# Designing a minibinder against a four helix bundle protein

The target was a four helix bundle protein from Candidatus Magasanikbacteria.

Target sequence: MQDYHNLKLWKESLEFVKLVYRLVKMFPADEMYGLTSQLRRAAVSVMANVVEGRGKKTDKDFLKFLYISNGSLNECQCYFELAKELDYISEKQFDFIYKKSKEVGFLLYKLINSLSLQGQ

Starting binder sequence: MSIEDLDFEELFKALREAGGDPEKIKKLFVDDKFQEIFKYFDLDEEEFLEFLKDVYEVLEKRAKR

Modelled complex:
């Protein structure tokens, strides 16, 4: 079960990055060094910290990376809200990407809890 | 299946070794070891090079958050 959630989190975080890179194509060109750049890097941080944490020897070190990943995911969600408020993306586009982000967040939550219950 | 074969750990190691050098990062794009990652993302060359730079920055700037 833990290995399944670890693998699924891995797959979903990669897919999330792909979706964000496609989504930011909707943003105006003058956001290239602003919101577009910030959102791309936050999404990459979600994936990169999952990858880095998987390579660690202890659950305690893995948890550190998972917490960073979760923080970056919250940052993405804030940027999605802002993009919707600025009319860069439609309500349907927002609903889709926000739902995908919640799926990643659920997997992060499950893995964090599993590792915390198994000790350190 | 193909996602499990993607060697992101090796990619991250190579990115760290490149040290942010644009020419070394461009070589990673054409390296046979990483072609499956490029295919998985279905990004054009410019977009994938931006992805590699974004990953490098995240690996360097983790503590700032």

All structures and outcomes here were computed by a predictive model, not measured in an assay.

## Round 1: F8V and R16S

F8V and R16S, both in binder helix 1, were predicted to impair binding and were dropped. F8 had rested against target W10, L14, M47 and V51, whereas valine reached only W10. Serine gave up the salt bridge from R16 to target E52. Either loss could have been responsible.

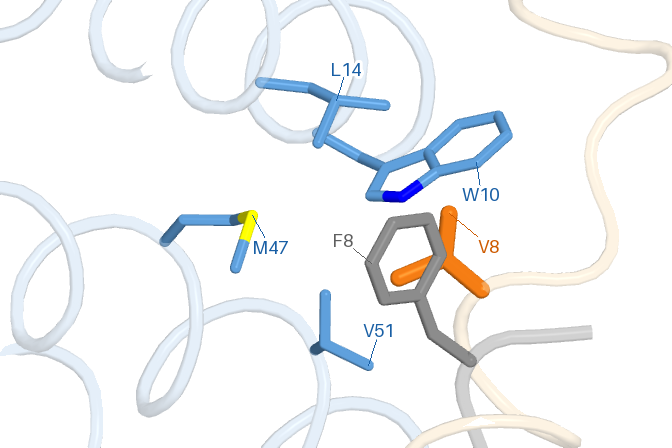
F8V with target W10, L14, M47 and V51, showing the old side chain in gray, the new one in orange and target residues in blue. Dashes in these pictures mark polar contacts in a single prediction; the text follows the consensus of the predictions, so the two can differ.

## Round 2: F8Y and L43A

With F8Y and the loop edit L43A, predicted affinity was lower, so the starting design stayed. Tyrosine kept target W10 and V51 and hydrogen-bonded to R54, but lost L14 and M47, perhaps because its hydroxyl favored more polar surroundings. Alanine lost the contact L43 had made with target Y21, which may also have contributed.

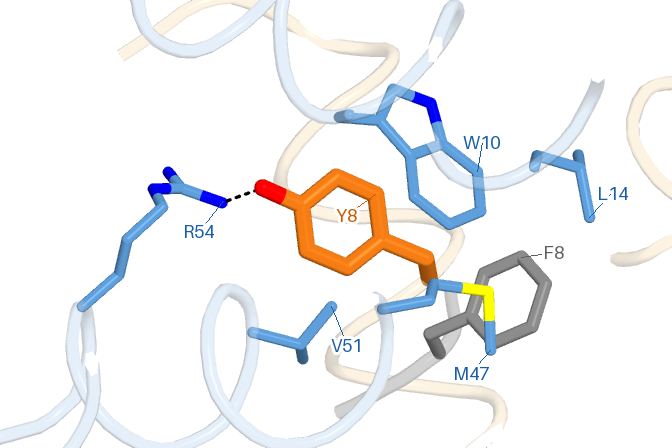
F8Y beside target W10, L14, M47, V51 and R54.

## Round 3: F12Y and D42W

F12Y in helix 1 came with D42W in a loop, and the modelled interface deteriorated. Neither was kept. F12 had covered target M47, A48, V51 and E52, but tyrosine retained only V51. Binder position 42 merely grazed the target before and after, making the lost helix 1 packing the likelier cause.

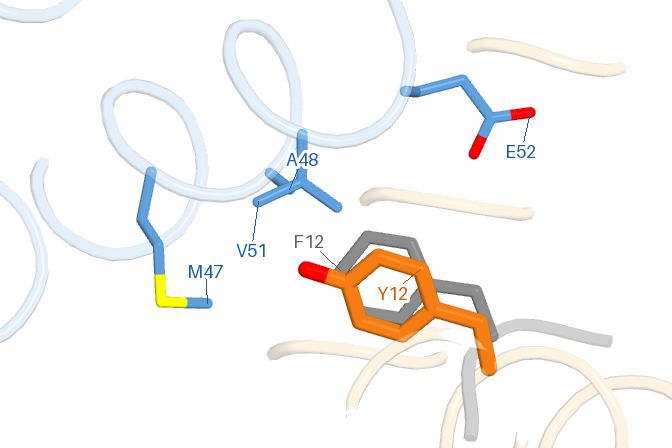
F12Y with target M47, A48, V51 and E52.

## Round 4: F51V

On its own, F51V in helix 4 lowered predicted affinity and was discarded. The phenylalanine ring had spanned target V17, Y21, V44 and M47, while valine touched only Y21. Binder F8 also lost target M47 and V51. Hydrophobic character alone was apparently insufficient without the reach to cover this patch.

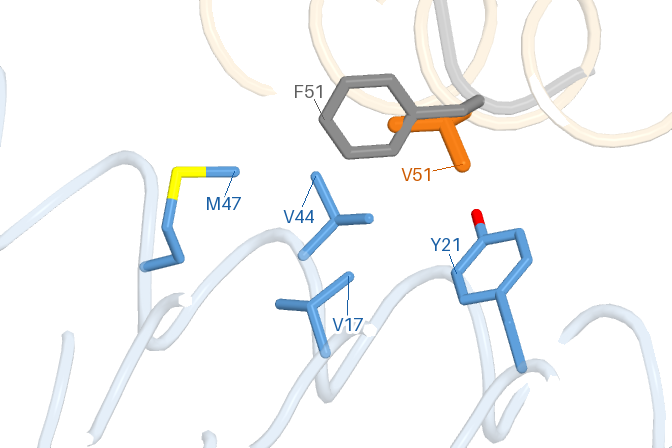
F51V among target V17, Y21, V44 and M47.

## Round 5: E9I

E9I in helix 1 left predicted binding about the same and was not adopted. Glutamate had only brushed target V51 and G55. Isoleucine settled against V51, a chemically suitable partner, but this small hydrophobic contact seemed to add little.

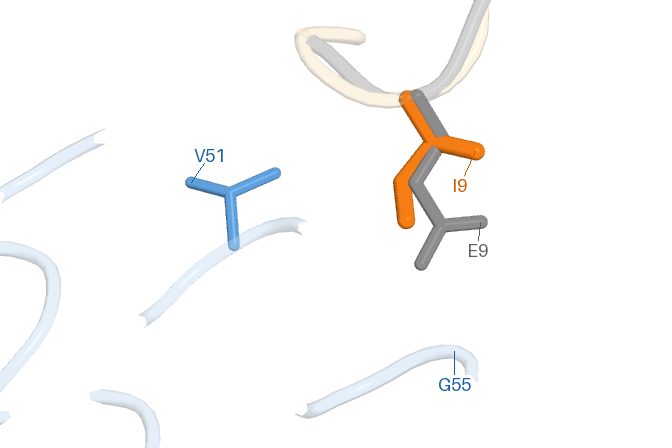
E9I near target V51 and G55.

## Round 6: R65K

After R65K, at the binder's C terminus, the modelled interface was essentially unchanged, and the starting sequence remained the best design so far. Neither side chain held a lasting contact with the target, and both carried a positive charge.

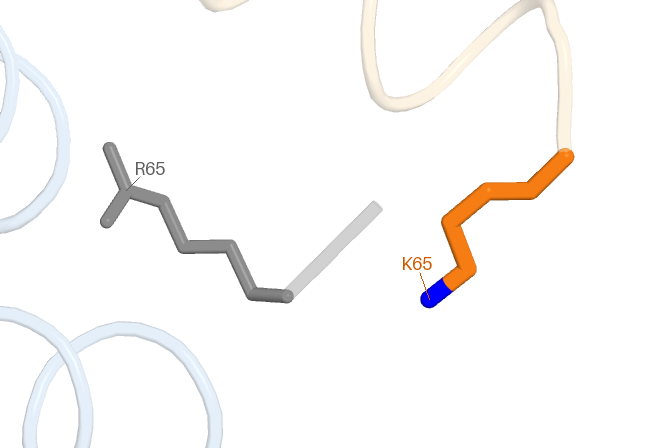
R65K, with the old binder overlaid on the new pose and no target residue near enough to draw.

## Round 7: R62M

R62M in helix 4 was predicted to improve binding and was carried forward. Arginine had formed a salt bridge with target E52 and leaned on F65. Methionine gave up the bridge but lay against target A48, N49, E52 and F65, suggesting that a flexible, nonpolar side chain fitted this surface better.

Other changes may have helped: binder E9 engaged target V51 and R54, and binder D54 added packing against target R40. Binder F51 lost target M47.

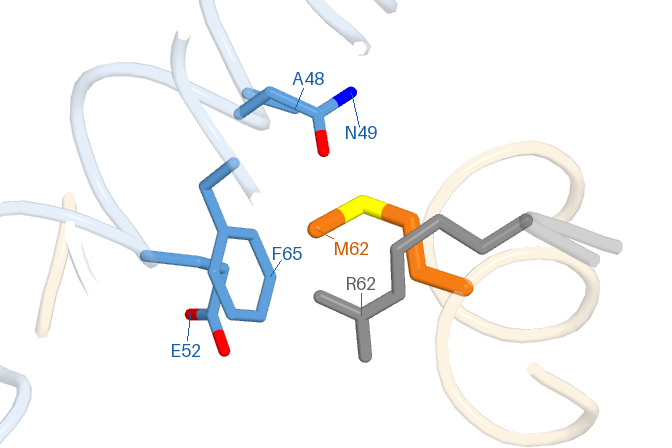
R62M with target A48, N49, E52 and F65.

## Round 8: E9D

Made on the design carrying M62, E9D had little effect on predicted affinity and was set aside. The shorter aspartate kept the salt bridge to target R54 but lost contact with V51. As in round 5, reaching target V51 from this position seemed unimportant.

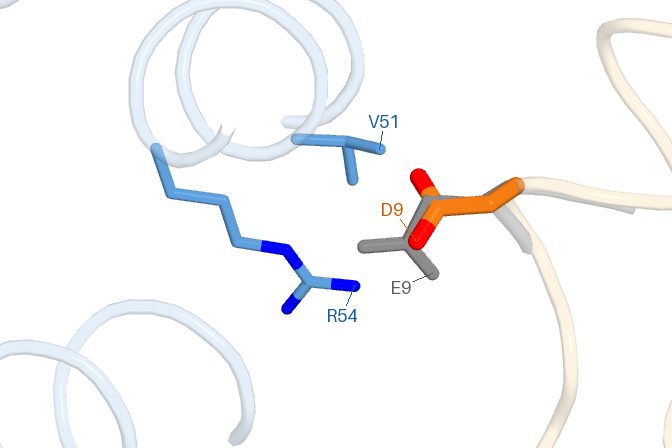
E9D beside target V51 and R54.

## Round 9: Y40D and F41Y

The helix 3 edits Y40D and F41Y made the modelled interface deteriorate sharply and were rejected. Y40 had packed against target L14 and K18, with a hydrogen bond to E15 and a backbone hydrogen bond to K18. Aspartate barely reached K18. At binder position 41, tyrosine kept target L14 and K18 but lost V17, and binder I3 also lost its packing. Reduced hydrophobic cover of this target helix probably mattered, though the two edits could not be separated.

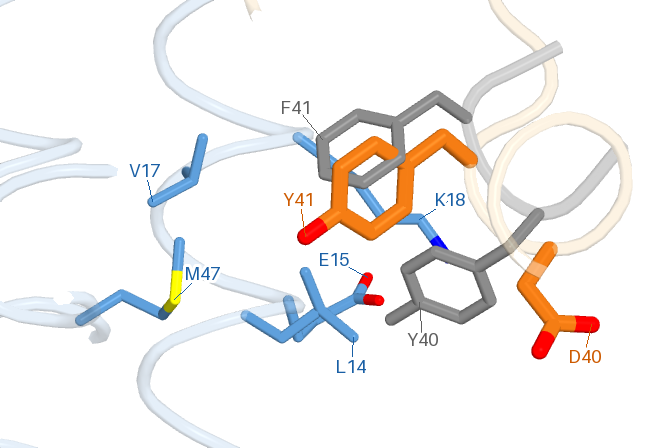
Y40D and F41Y with target L14, E15, V17, K18 and M47.

## Round 10: I3V and R65Q

With I3V and R65Q, in loops at opposite ends of the binder, predicted affinity was higher. Both joined R62M in the best design so far. I3 had touched target K11 and L14, whereas valine lay against W10 and K11 and made a backbone hydrogen bond to W10. R65 had come to rest on target I68, which glutamine only skimmed. The new contacts with target W10 offered a plausible explanation, but neither edit was tested alone.

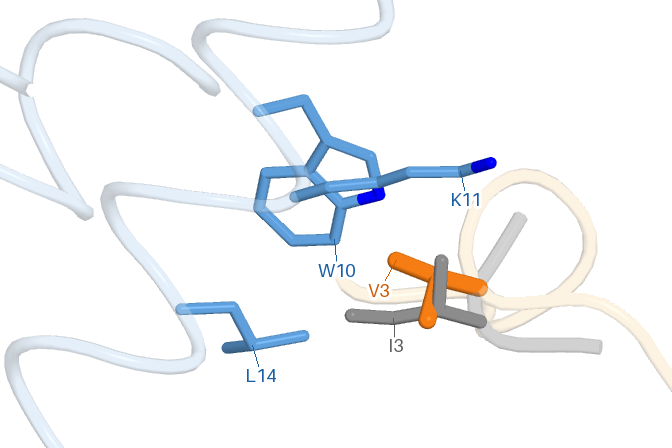
I3V near target W10, K11 and L14.

## Round 11: F41H and F51I

Together, F41H and F51I were predicted to impair binding severely, and neither was retained. Histidine lost target V17 and instead lay along K11, L14 and E15, with a hydrogen bond to E15 and a backbone one to K18. Isoleucine kept target V17 and Y21 but lost V44. The binder also shifted on the target, and its V3 lost its packing. The two phenylalanines may have held it in position in a way the new polar contacts could not.

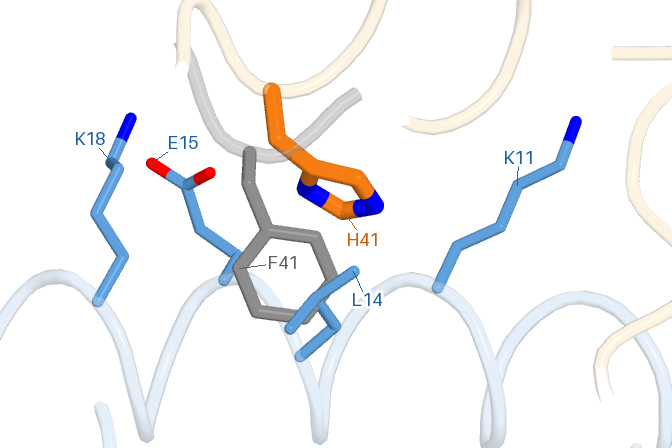
F41H with target K11, L14, E15 and K18, the old binder overlaid on the new pose.

## Round 12: Y40F and E57A

Y40F and the helix 4 edit E57A left predicted affinity roughly level and were not kept. Phenylalanine lost the hydrogen bond to target E15 but preserved the packing against L14 and K18 and the backbone bond to K18. Alanine replaced a salt bridge to target R41 with simple contact. Both lost polar interactions appeared dispensable.

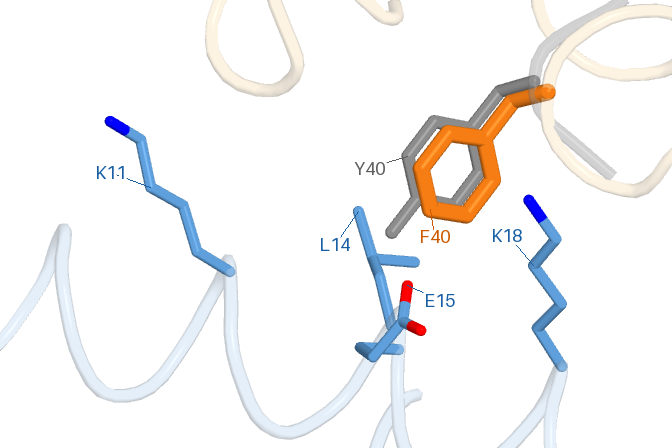
Y40F beside target K11, L14, E15 and K18.

## Round 13: D5K and Y40F

Pairing the loop edit D5K with Y40F made no appreciable difference to predicted binding, so the best design so far stood. Binder position 5 had no stable target partner with either charge. F40 again held target L14 and K18 without bonding to E15, further suggesting that the ring mattered more than the hydroxyl.

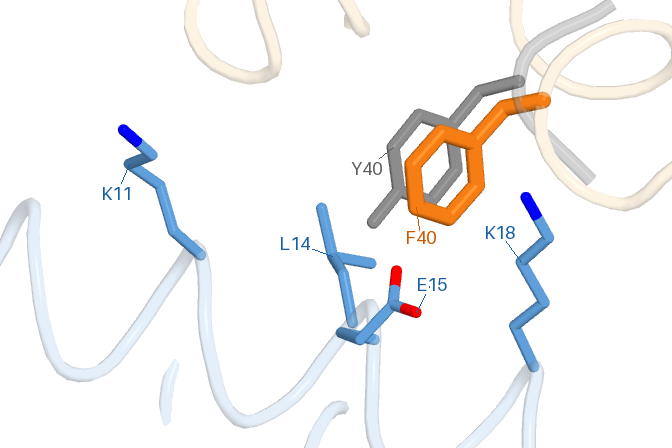
Y40F with target K11, L14, E15 and K18.

## Round 14: Y40R and F41R

Y40R and F41R gave far lower predicted affinity and were dropped. Binder position 40 lost all steady contact, and position 41 kept only target L14. Binder E9 also let go of target V51 and R54. Arginines were probably poor substitutes for rings over target L14 and V17, and nearby K18 may have repelled them.

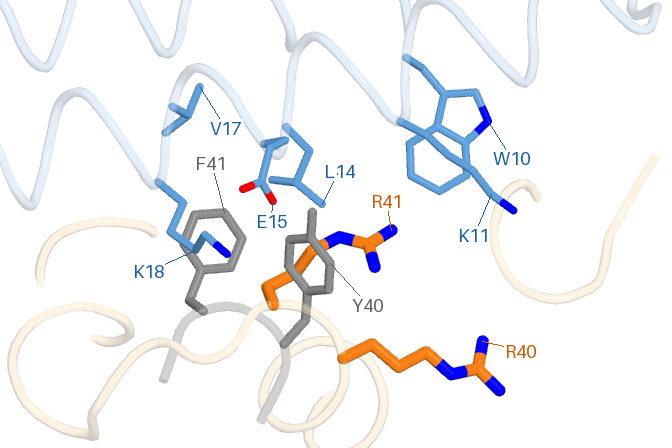
Y40R and F41R among target W10, K11, L14, E15, V17 and K18.

## Round 15: F8S and E50N

When F8S was combined with E50N in helix 4, the modelled interface deteriorated greatly, and both were discarded. Small, polar serine touched target W10 and V51 but no longer L14 or M47. Neutral asparagine lost the salt bridge to target R40. The drop could have reflected either loss or both.

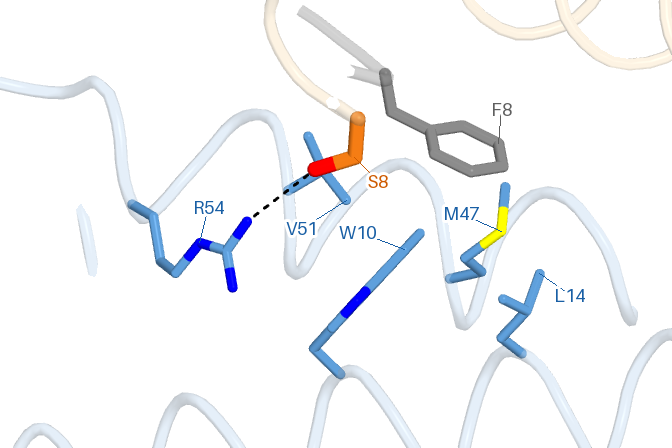
F8S with target W10, L14, M47, V51 and R54.

## Round 16: E57N

E57N was predicted to leave binding much as it was and was not carried forward. Asparagine still touched target R41 but made no salt bridge, and binder M62 lost target F65. In agreement with round 12, a negative charge at binder position 57 seemed optional.

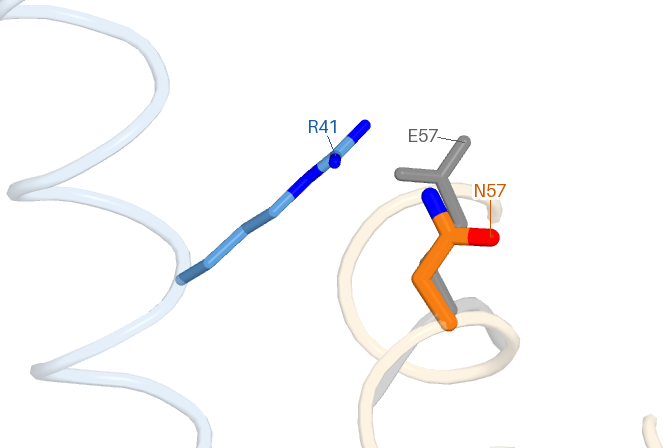
E57N next to target R41.

## Round 17: F8A and F51L

With F8A and F51L, predicted affinity was much lower, and the pair was rejected. Alanine lost target L14 and M47, while leucine lost V17 and V44 and kept only Y21. Removing both rings likely left much of the target's hydrophobic face poorly covered.

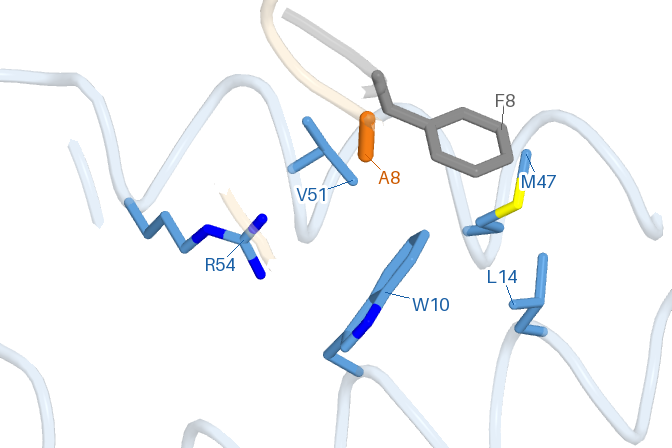
F8A beside target W10, L14, M47, V51 and R54.

## The final design

The best design overall carried I3V, R62M and R65Q, and its predicted binding was far better than that of the start, with a confidently modelled interface.

Final binder sequence: MSVEDLDFEELFKALREAGGDPEKIKKLFVDDKFQEIFKYFDLDEEEFLEFLKDVYEVLEKMAKQ

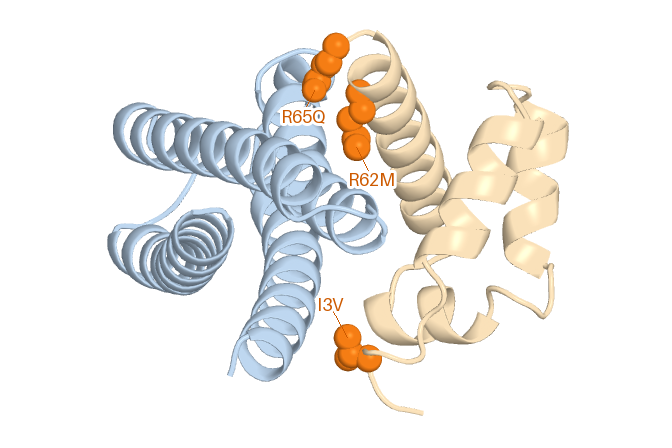
The whole final complex, with the target in pale blue, the binder in pale orange and side chains that differ from the start as orange spheres.

## What this target wants from a binder

The predictions favored aromatic side chains over the hydrophobic face formed by target W10, L14, V17, Y21, V44, M47, A48 and V51. In the binder, that meant phenylalanine at 8, 12, 41 and 51, and tyrosine or phenylalanine at 40. Only F51 was edited alone, so the case for the others rested on paired edits and their lost contacts.

At binder position 62, the predictions favored methionine packing over an arginine salt bridge. They also preferred V3 and Q65 as a pair, with V3 lying against target W10. Binder E47, E50 and D54 supplied acidic partners for target K25, R40 and R41, although their individual value was untested. Binder positions 5, 9 and 57 tolerated the substitutions tried.

The predictions disfavored designs that replaced the interface rings with smaller or charged side chains, as well as those with tyrosine at binder position 8, 12 or 41. Every large fall in predicted affinity involved replacing binder F8 or F41 together with another interface residue.